# A nanobody against a cyanobacterial HEPN-like nuclease

Our target is a MAE_28990/MAE_18760 family HEPN-like nuclease from Cyanophyceae.

Target sequence: MGKIRTIDDLLDSLASESQRRKQEMITLNFLLDGRRKHEVKVICRSSVVLAYAHWEQFVHHAAEVYINYVDSRRLSLDKLSLNLQIVGCQRLIKNVINYKSEFGYQSQLIEQLKLKCSETVTLRYDEMKQKSNLDAESFQRICEILGIETTLWRDKYGFINDLYRTRCNIAHGELSSDSPQVEYAKEVLDFVIHGIDHFKTDIENAALNKDYLL

Starting nanobody, numbered sequentially along the chain: QVQLQESGGGTVQPGGSLKLSCSAAPELISWLSFMGWFRQAPGQEREFVAGINLPRDVTYYADSVKGRFTISRDNAMNAVYLQMNSVKAEDTAVYYCAAAKSSWDFKSAESIDYWGQGTQVTVSS

This is the structural model for those sequences.
Amino acid sequence: MGKIRTIDDLLDSLASESQRRKQEMITLNFLLDGRRKHEVKVICRSSVVLAYAHWEQFVHHAAEVYINYVDSRRLSLDKLSLNLQIVGCQRLIKNVINYKSEFGYQSQLIEQLKLKCSETVTLRYDEMKQKSNLDAESFQRICEILGIETTLWRDKYGFINDLYRTRCNIAHGELSSDSPQVEYAKEVLDFVIHGIDHFKTDIENAALNKDYLL
Amino acid sequence: QVQLQESGGGTVQPGGSLKLSCSAAPELISWLSFMGWFRQAPGQEREFVAGINLPRDVTYYADSVKGRFTISRDNAMNAVYLQMNSVKAEDTAVYYCAAAKSSWDFKSAESIDYWGQGTQVTVSS
């Protein structure tokens, strides 16, 4: 990932990554047509796994691009929205939790919060990332970290969970009477293509509208 | 905390009809891929009856109930319904609402994440 310093850096990174990933999924959609029954089954399973990988990787890439962009604004804690204050304080919060809230760690938290209000805070997406895997709960947590409104995403959470589990089961070699059909594979490709564009727009709007500011 | 709430059980004569309903908590419904019904007769294991893949709106039925039972949903009410027609004595069981975050292998009780408390259906003369 190149350095993300300007709004144009953010826009260009998201455009490049979204276009690259959508092109492969458009190709997969064409490959589903006109195939023999046994070929269709293999291509359907492969399409689900590859589309999930594009979905997962784009979401994490876009989230990191946004956090890096905000980090490059060189803001103090008192200038950041609450969700990004939490990102800037993640190590301090973990220390308090991990050491059973001992008075020394509580004192460090207070002292460091005062310093961070007057000094540039460092924001790192990797410190917030718990897993790379992307079920609906993980997706919602990423949206919470970024400050992205989830109202328009909630009716897709069931689909996201089903996609995640289907990919896991295919990857583990498991079989089911409901193995992916062409219709499902095409729905997955369509979901990821449009979902990438939707999430890209959410990130672009957050940056352009300066939603990262308090 | 109640995640699934069933209603509609009772006694019905053979050949009669009964409608079961199950609602999911509003904060749960968005996460679900599957809702449906299992049943358990005394001394038996829970068996799949009917279900819906929620994101795709695709319905499934056990062979023993095909053509007699219909599953449907009401998105505004976060609910699924089981219309039981032409009931038989062997339909007597406790009916459980079932829900899962994945529709993979949904006919297996082990794949179900959430269960209702169950509602008794008794088919008797």

The structures and binding effects here are all model predictions, not experimental findings.

## The three loops against the target's helices

We begin with Ser30→Asn + Asp105→Tyr, which, from what the model says, likely diminishes binding greatly. In the starting design, our first template, Ser30 of CDR1 rests against target Arg154 and shares a backbone hydrogen bond with target Gly158. Asp105 of CDR3 only grazes target Ser176. The variant cannot be placed reliably, and we cannot tell which mutation is responsible.

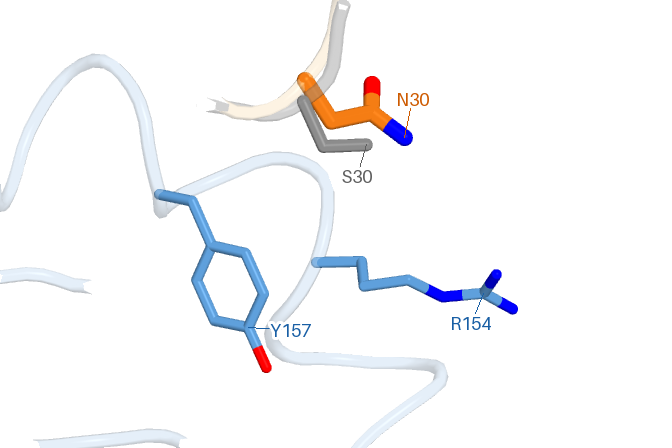
Ser30→Asn is shown near target Arg154 and Tyr157, with the old side chain gray, the new one orange and target residues blue. Each close-up shows one of several predicted models, with close polar atoms joined by dashes; a bond that most other predictions lack is treated as absent in the text.

The modeled complex suggests that Trp31→Ile loosens binding sharply compared with the template. This CDR1 tryptophan lies against target Ala136, Glu137, Gln140 and Tyr157, while its backbone hydrogen-bonds to target Asn161. With isoleucine, no dependable arrangement emerges. A short, branched side chain probably cannot cover the surface that a flat ring does.

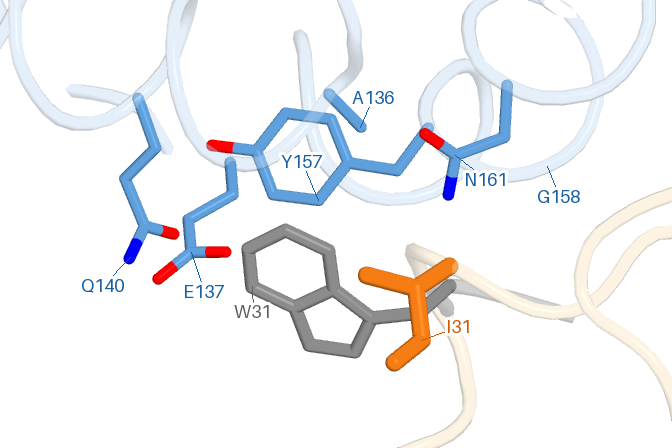
Trp31→Ile is laid onto the template's pose beside target Ala136, Glu137, Gln140 and Tyr157.

If Asn53→Asp + Pro55→Ala is introduced into CDR2, binding is expected to weaken severely. The binder's Asn53 brushes target Asp162, and its Pro55 sits on target Gly158 and Phe159. The variant's position is uncertain. Putting one carboxylate near another could be costly, as could losing the proline ring's packing, but the pair does not separate these possibilities.

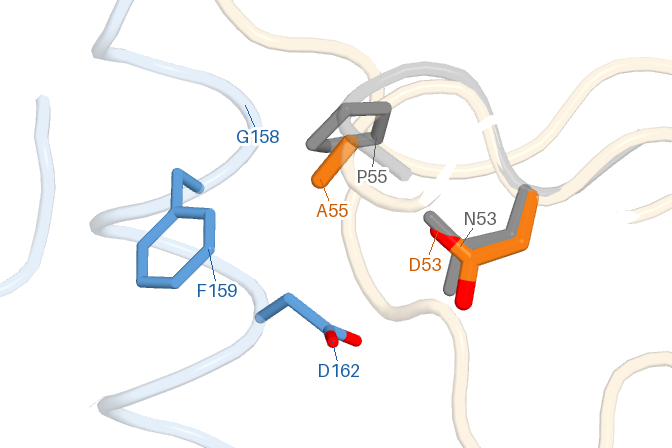
Asn53→Asp + Pro55→Ala is laid onto the template's pose near target Gly158, Phe159 and Asp162.

## CDR3 around target Arg165 and Asn169

For Trp104→Tyr, the prediction flags little or no change in affinity. Tryptophan contacts target Thr166, Asn169 and Glu174. Tyrosine keeps Asn169 and both touches and hydrogen-bonds to target Ser176, while binder Arg56 gains packing against target Glu187. The new contacts may offset the lost ones, and the template keeps its tryptophan.

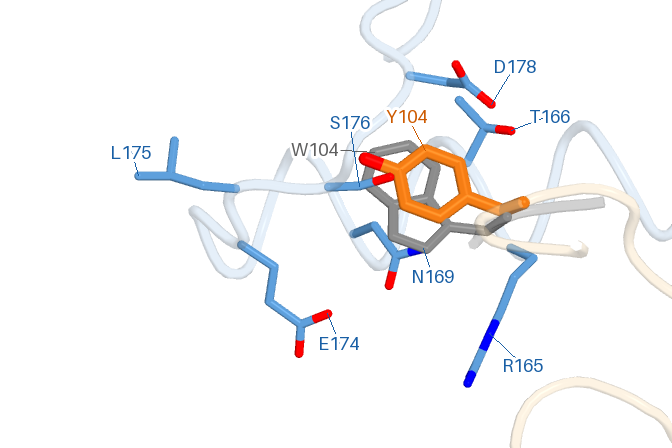
Trp104→Tyr appears with target Thr166, Asn169, Glu174 and Ser176.

The computed outcome of Trp104→Leu is a strongly destabilized complex. Where tryptophan spans target Thr166, Asn169 and Glu174, leucine yields no trustworthy fit. Set that beside the tyrosine result, and we can infer that hydrophobicity alone is insufficient: this largely polar patch seems to suit a broad ring that can also hydrogen-bond.

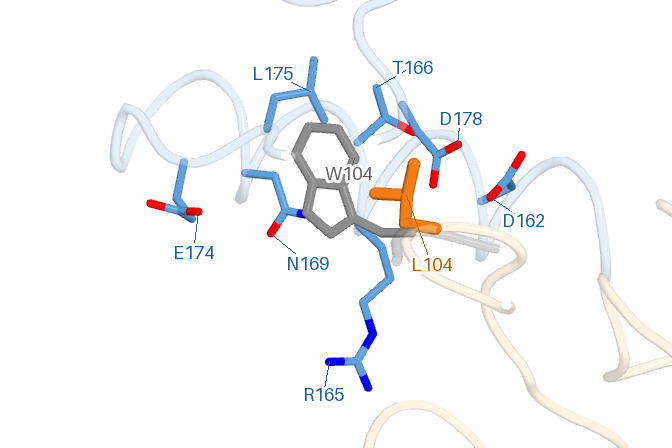
Trp104→Leu appears with target Arg165, Thr166, Asn169 and Glu174.

Going by the model, Arg56→Lys + Ser102→Glu likely reduces binding a great deal. In the template, Arg56 leans on target Tyr184 and forms a salt bridge with target Glu187, while Ser102 meets target Arg165. You might expect glutamate to pair with that arginine, yet no convincing complex forms. It may be too long, or too near target Asp162, though the lysine could also contribute.

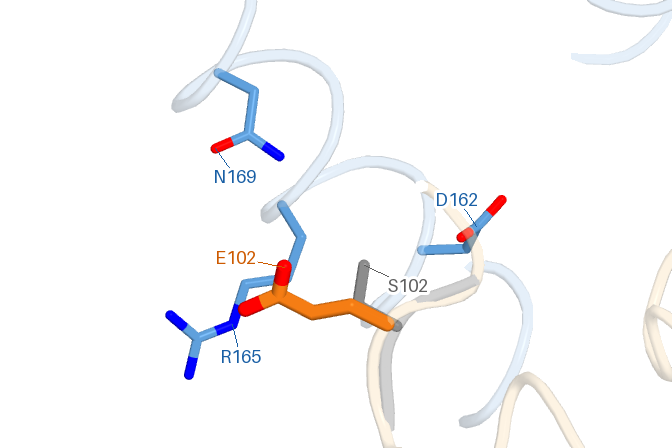
Ser102→Glu is laid onto the template's pose near target Asp162, Arg165 and Asn169.

## CDR1 and CDR3 around target Glu137 and Asp162

The modeled complex suggests that Trp31→Tyr tightens binding relative to the template. Tyrosine retains the packing on target Ala136, Glu137 and Tyr157 and the backbone bond to target Asn161, giving up target Gln140. Elsewhere, binder Lys101 gains a salt bridge with target Glu137. The binder's Arg56 and Trp104 pick up packing on target Glu187 and Ile170 respectively, and its Ser30 leaves target Arg154. Perhaps the smaller ring lets the neighboring loops settle more comfortably. This variant becomes the template.

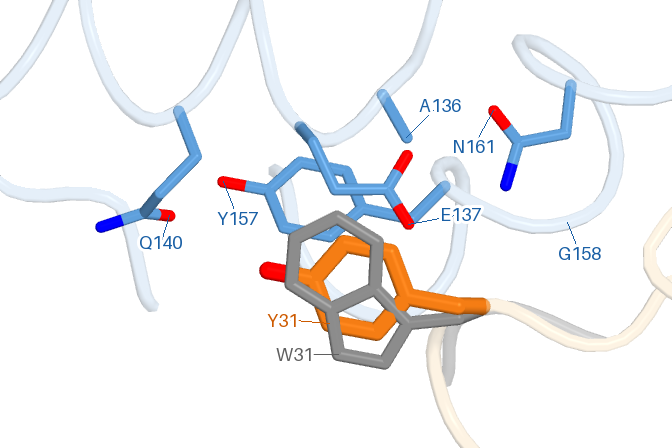
Trp31→Tyr is shown among target Ala136, Glu137, Gln140, Tyr157 and Asn161.

If Ser33→Arg + Lys101→Arg enters the binder, predicted binding falls steeply. The template's Ser33 hydrogen-bonds to the backbone of target Gly158 and touches target Asp162, while its Lys101 pairs with target Glu137. The model finds no reliable placement for the variant. Position 101 keeps its charge, so crowding at 33 is a tempting explanation, but neither mutation is tested alone.

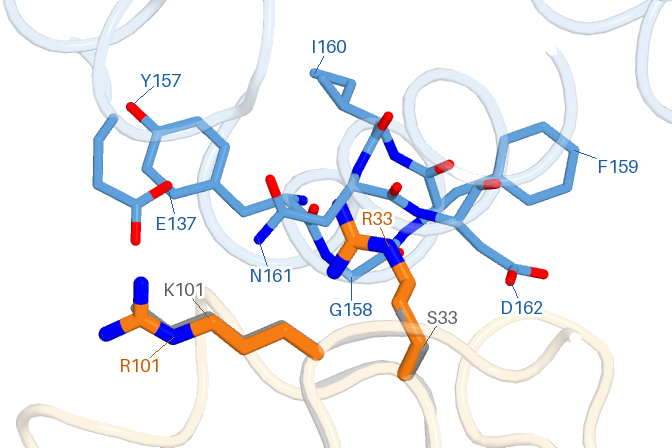
Ser33→Arg + Lys101→Arg is laid onto the template's pose near target Glu137, Gly158, Asn161 and Asp162.

For Leu32→Tyr + Asp105→Arg, the model flags a possible loss of affinity. Binder position 32 only skims target Gly158 before and after. Position 105 trades faint contact with target Ser176 and Ser177 for faint contact with target Glu174 and Ser176. These marginal contacts do not explain the decline.

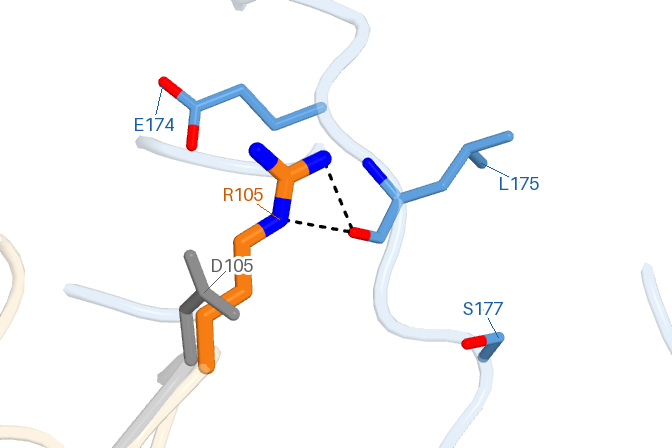
Asp105→Arg is shown near target Glu174, Leu175 and Ser177.

The predicted outcome of Ser33→Ile + Asp105→Glu is a much less stable complex. Isoleucine lacks the hydroxyl that serine offers to target Gly158, and it adds a branched hydrocarbon beside target Asp162. Glutamate preserves the charge at the fringe, near target Ser176 and Ser177. Position 33 is again the likelier cause, although we have no dependable structure to check.

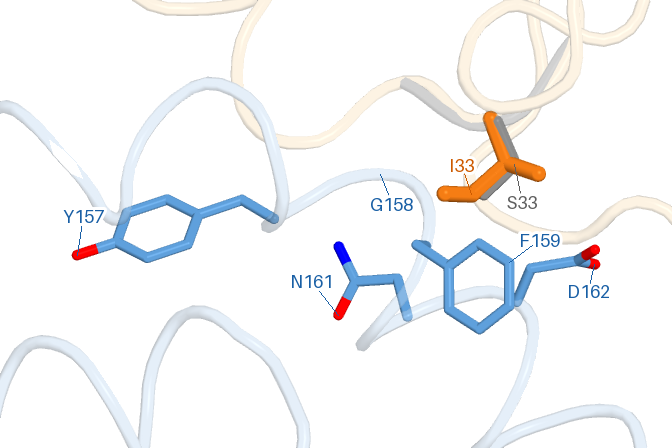
Ser33→Ile is laid onto the template's pose beside target Gly158, Asn161 and Asp162.

From what the model says, Ser33→Tyr + Ser103→Lys likely diminishes binding drastically. Both binder serines meet target Asp162, and Ser103 hydrogen-bonds to it through backbone and side chain. The variant has no well-defined binding mode. Lysine's charge would complement aspartate, but there may be no room for larger residues around it.

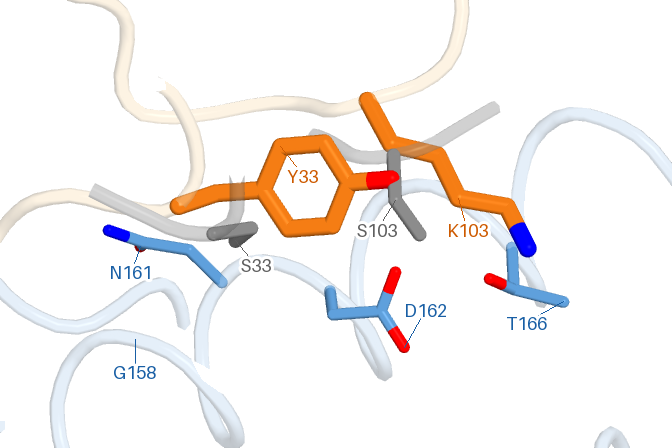
Ser33→Tyr + Ser103→Lys appears with target Gly158, Asn161, Asp162 and Thr166.

The modeling suggests that Ser30→Phe leaves binding far looser than in the template. Serine holds target Gly158 through a bond between backbones, which phenylalanine could in principle also make. Yet the binder can no longer be positioned with confidence, so the bulky ring may obstruct that close approach.

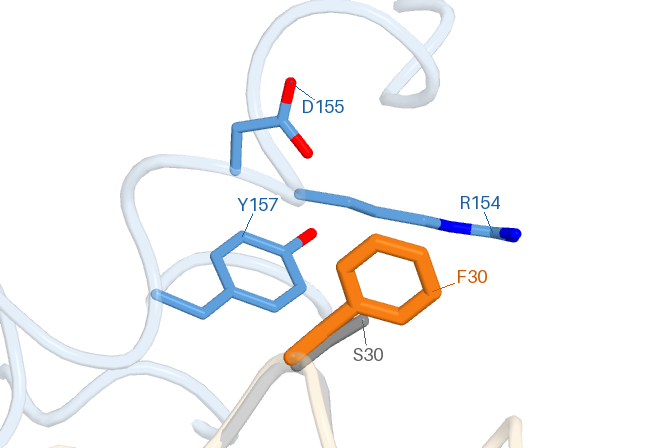
Ser30→Phe is shown near target Arg154, Asp155 and Tyr157.

If Ser103→His + Trp104→Tyr is introduced, we get a large predicted drop in binding. In the template, Ser103 bonds to target Asp162, and Trp104 covers target Thr166, Asn169, Ile170, Glu174 and Ser176. The variant's contacts are too uncertain to read. Tyrosine alone is tolerated in the starting design, which points toward histidine disrupting the bonds to Asp162, though the template has since changed.

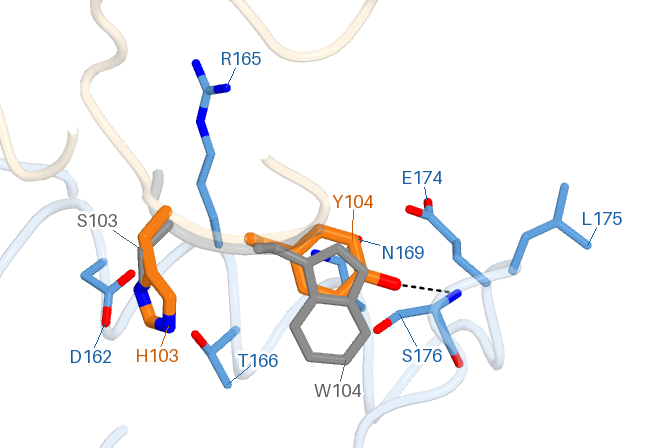
Ser103→His + Trp104→Tyr appears with target Asp162, Thr166, Asn169, Glu174 and Ser176.

## CDR2 and CDR1 around target Gly158

For Pro55→Leu + Lys107→Thr, the prediction flags a possible gain in affinity. Leucine keeps proline's contacts with target Gly158 and Phe159 and extends to target Asp162. Binder position 107 makes no lasting contact either way. A salt bridge appears between binder Asp113 and target Arg165, while binder Arg56 loses its packing on target Tyr184 and Glu187, and binder Trp104 leaves target Ile170. Leucine plausibly covers more of the helix surface left open by glycine, but the credit belongs to the pair. Both mutations join the template.

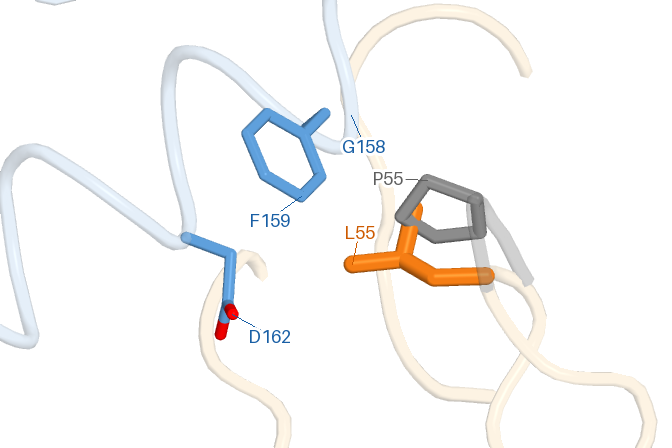
Pro55→Leu is shown against target Gly158, Phe159 and Asp162.

Ser30→Gly + Asp113→Lys, as computed, destabilizes the complex severely. Lysine puts a positive charge where aspartate pairs with target Arg165, and glycine may loosen the binder backbone that bonds to target Gly158. Either could explain why the model settles on no credible arrangement.

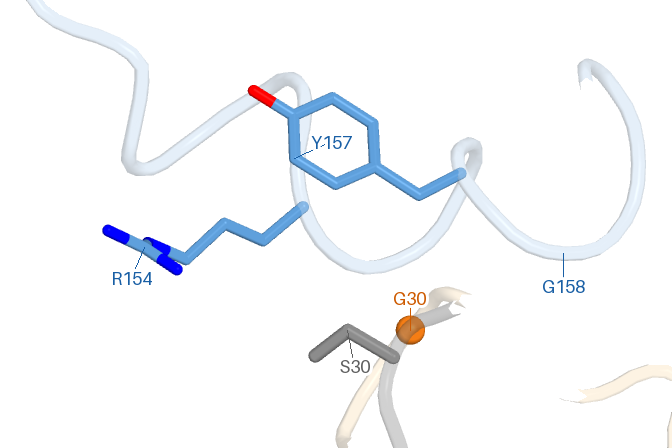
Ser30→Gly is laid onto the template's pose near target Arg154, Tyr157 and Gly158.

According to the model, Ser30→Leu + Arg56→Lys likely diminishes binding. Leucine preserves the backbone bond to target Gly158 and adds contact with target Arg154, while lysine maintains the salt bridge to target Glu187. The contacts give no clear reason for the loss, so notice that an added contact need not mean a better design.

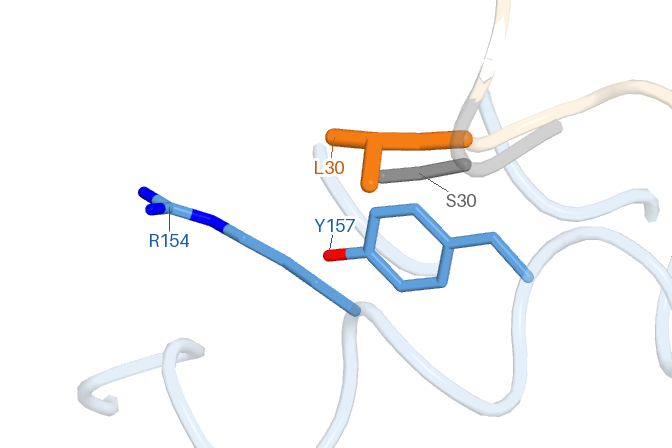
Ser30→Leu appears beside target Arg154 and Tyr157.

The modeled complex suggests that Ser30→Ala + Ala109→Pro tightens binding compared with the template. Alanine keeps the backbone bond to target Gly158, so serine's hydroxyl seems dispensable. Binder position 109 has no persistent target contact before or after. Proline might stiffen CDR3 in a useful shape, but the contacts do not explain the gain. The pair is carried into the template.

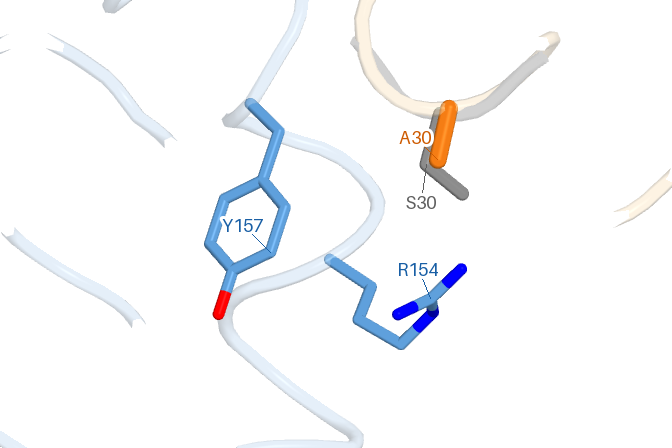
Ser30→Ala appears beside target Arg154 and Tyr157.

If Ala30→Pro + Val58→Ser is introduced, binding is predicted to weaken. Proline retains the backbone bond to target Gly158 and now touches target Arg154, while neither residue at binder position 58 steadily engages the target. Proline may strain CDR1, or losing valine may unsettle CDR2. The template stays as it is.

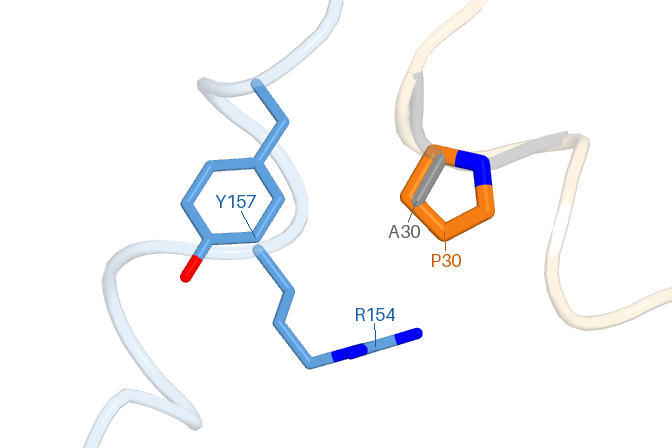
Ala30→Pro appears beside target Arg154 and Tyr157.

## The interface as a whole

The best design carries Ser30→Ala + Trp31→Tyr + Pro55→Leu + Lys107→Thr + Ala109→Pro. It is predicted to bind far better than the start, with moderate confidence in the modeled interface.

Final sequence: QVQLQESGGGTVQPGGSLKLSCSAAPELIAYLSFMGWFRQAPGQEREFVAGINLLRDVTYYADSVKGRFTISRDNAMNAVYLQMNSVKAEDTAVYYCAAAKSSWDFTSPESIDYWGQGTQVTVSS

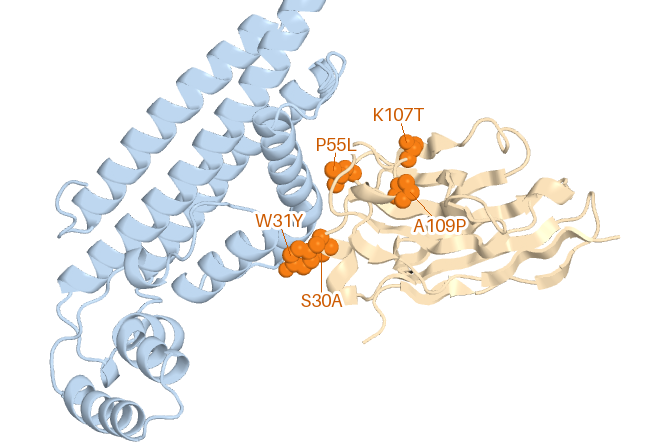
The whole final complex is shown with the target pale blue, the binder pale orange and side chains that differ from the start as orange spheres.

So what does this target want from a binder? The predictions favor small residues close to its helix at Gly158 and Asp162. In the binder, Ala30 bonds to that glycine through the backbone, Ser33 rests on the aspartate, Ser103 hydrogen-bonds to it, and Ser102 lies against nearby target Arg165.

Around that center, they favor aromatic rings at binder positions 31 and 104. Tyrosine does best at 31, against target Ala136, Glu137 and Tyr157. Trp104 ends up hydrogen-bonded to target Thr166 and packed against it and target Leu175, Ser179 and Pro180, and tyrosine there is comparable in the starting design. Hydrophobic Leu55 covers target Gly158 and Phe159, though its gain comes together with Thr107, just as that of Ala30 comes with Pro109. Complementary charges complete the interface, with binder Arg56, Lys101 and Asp113 facing target Glu187, Glu137 and Arg165 respectively.

The clearest things to avoid, on these predictions, are isoleucine at binder position 31, leucine at 104 and phenylalanine at 30. Paired mutations also argue, less directly, against enlarging the serines at 33, 102 and 103, placing an acid beside target Asp162, or reversing the charge of binder Asp113.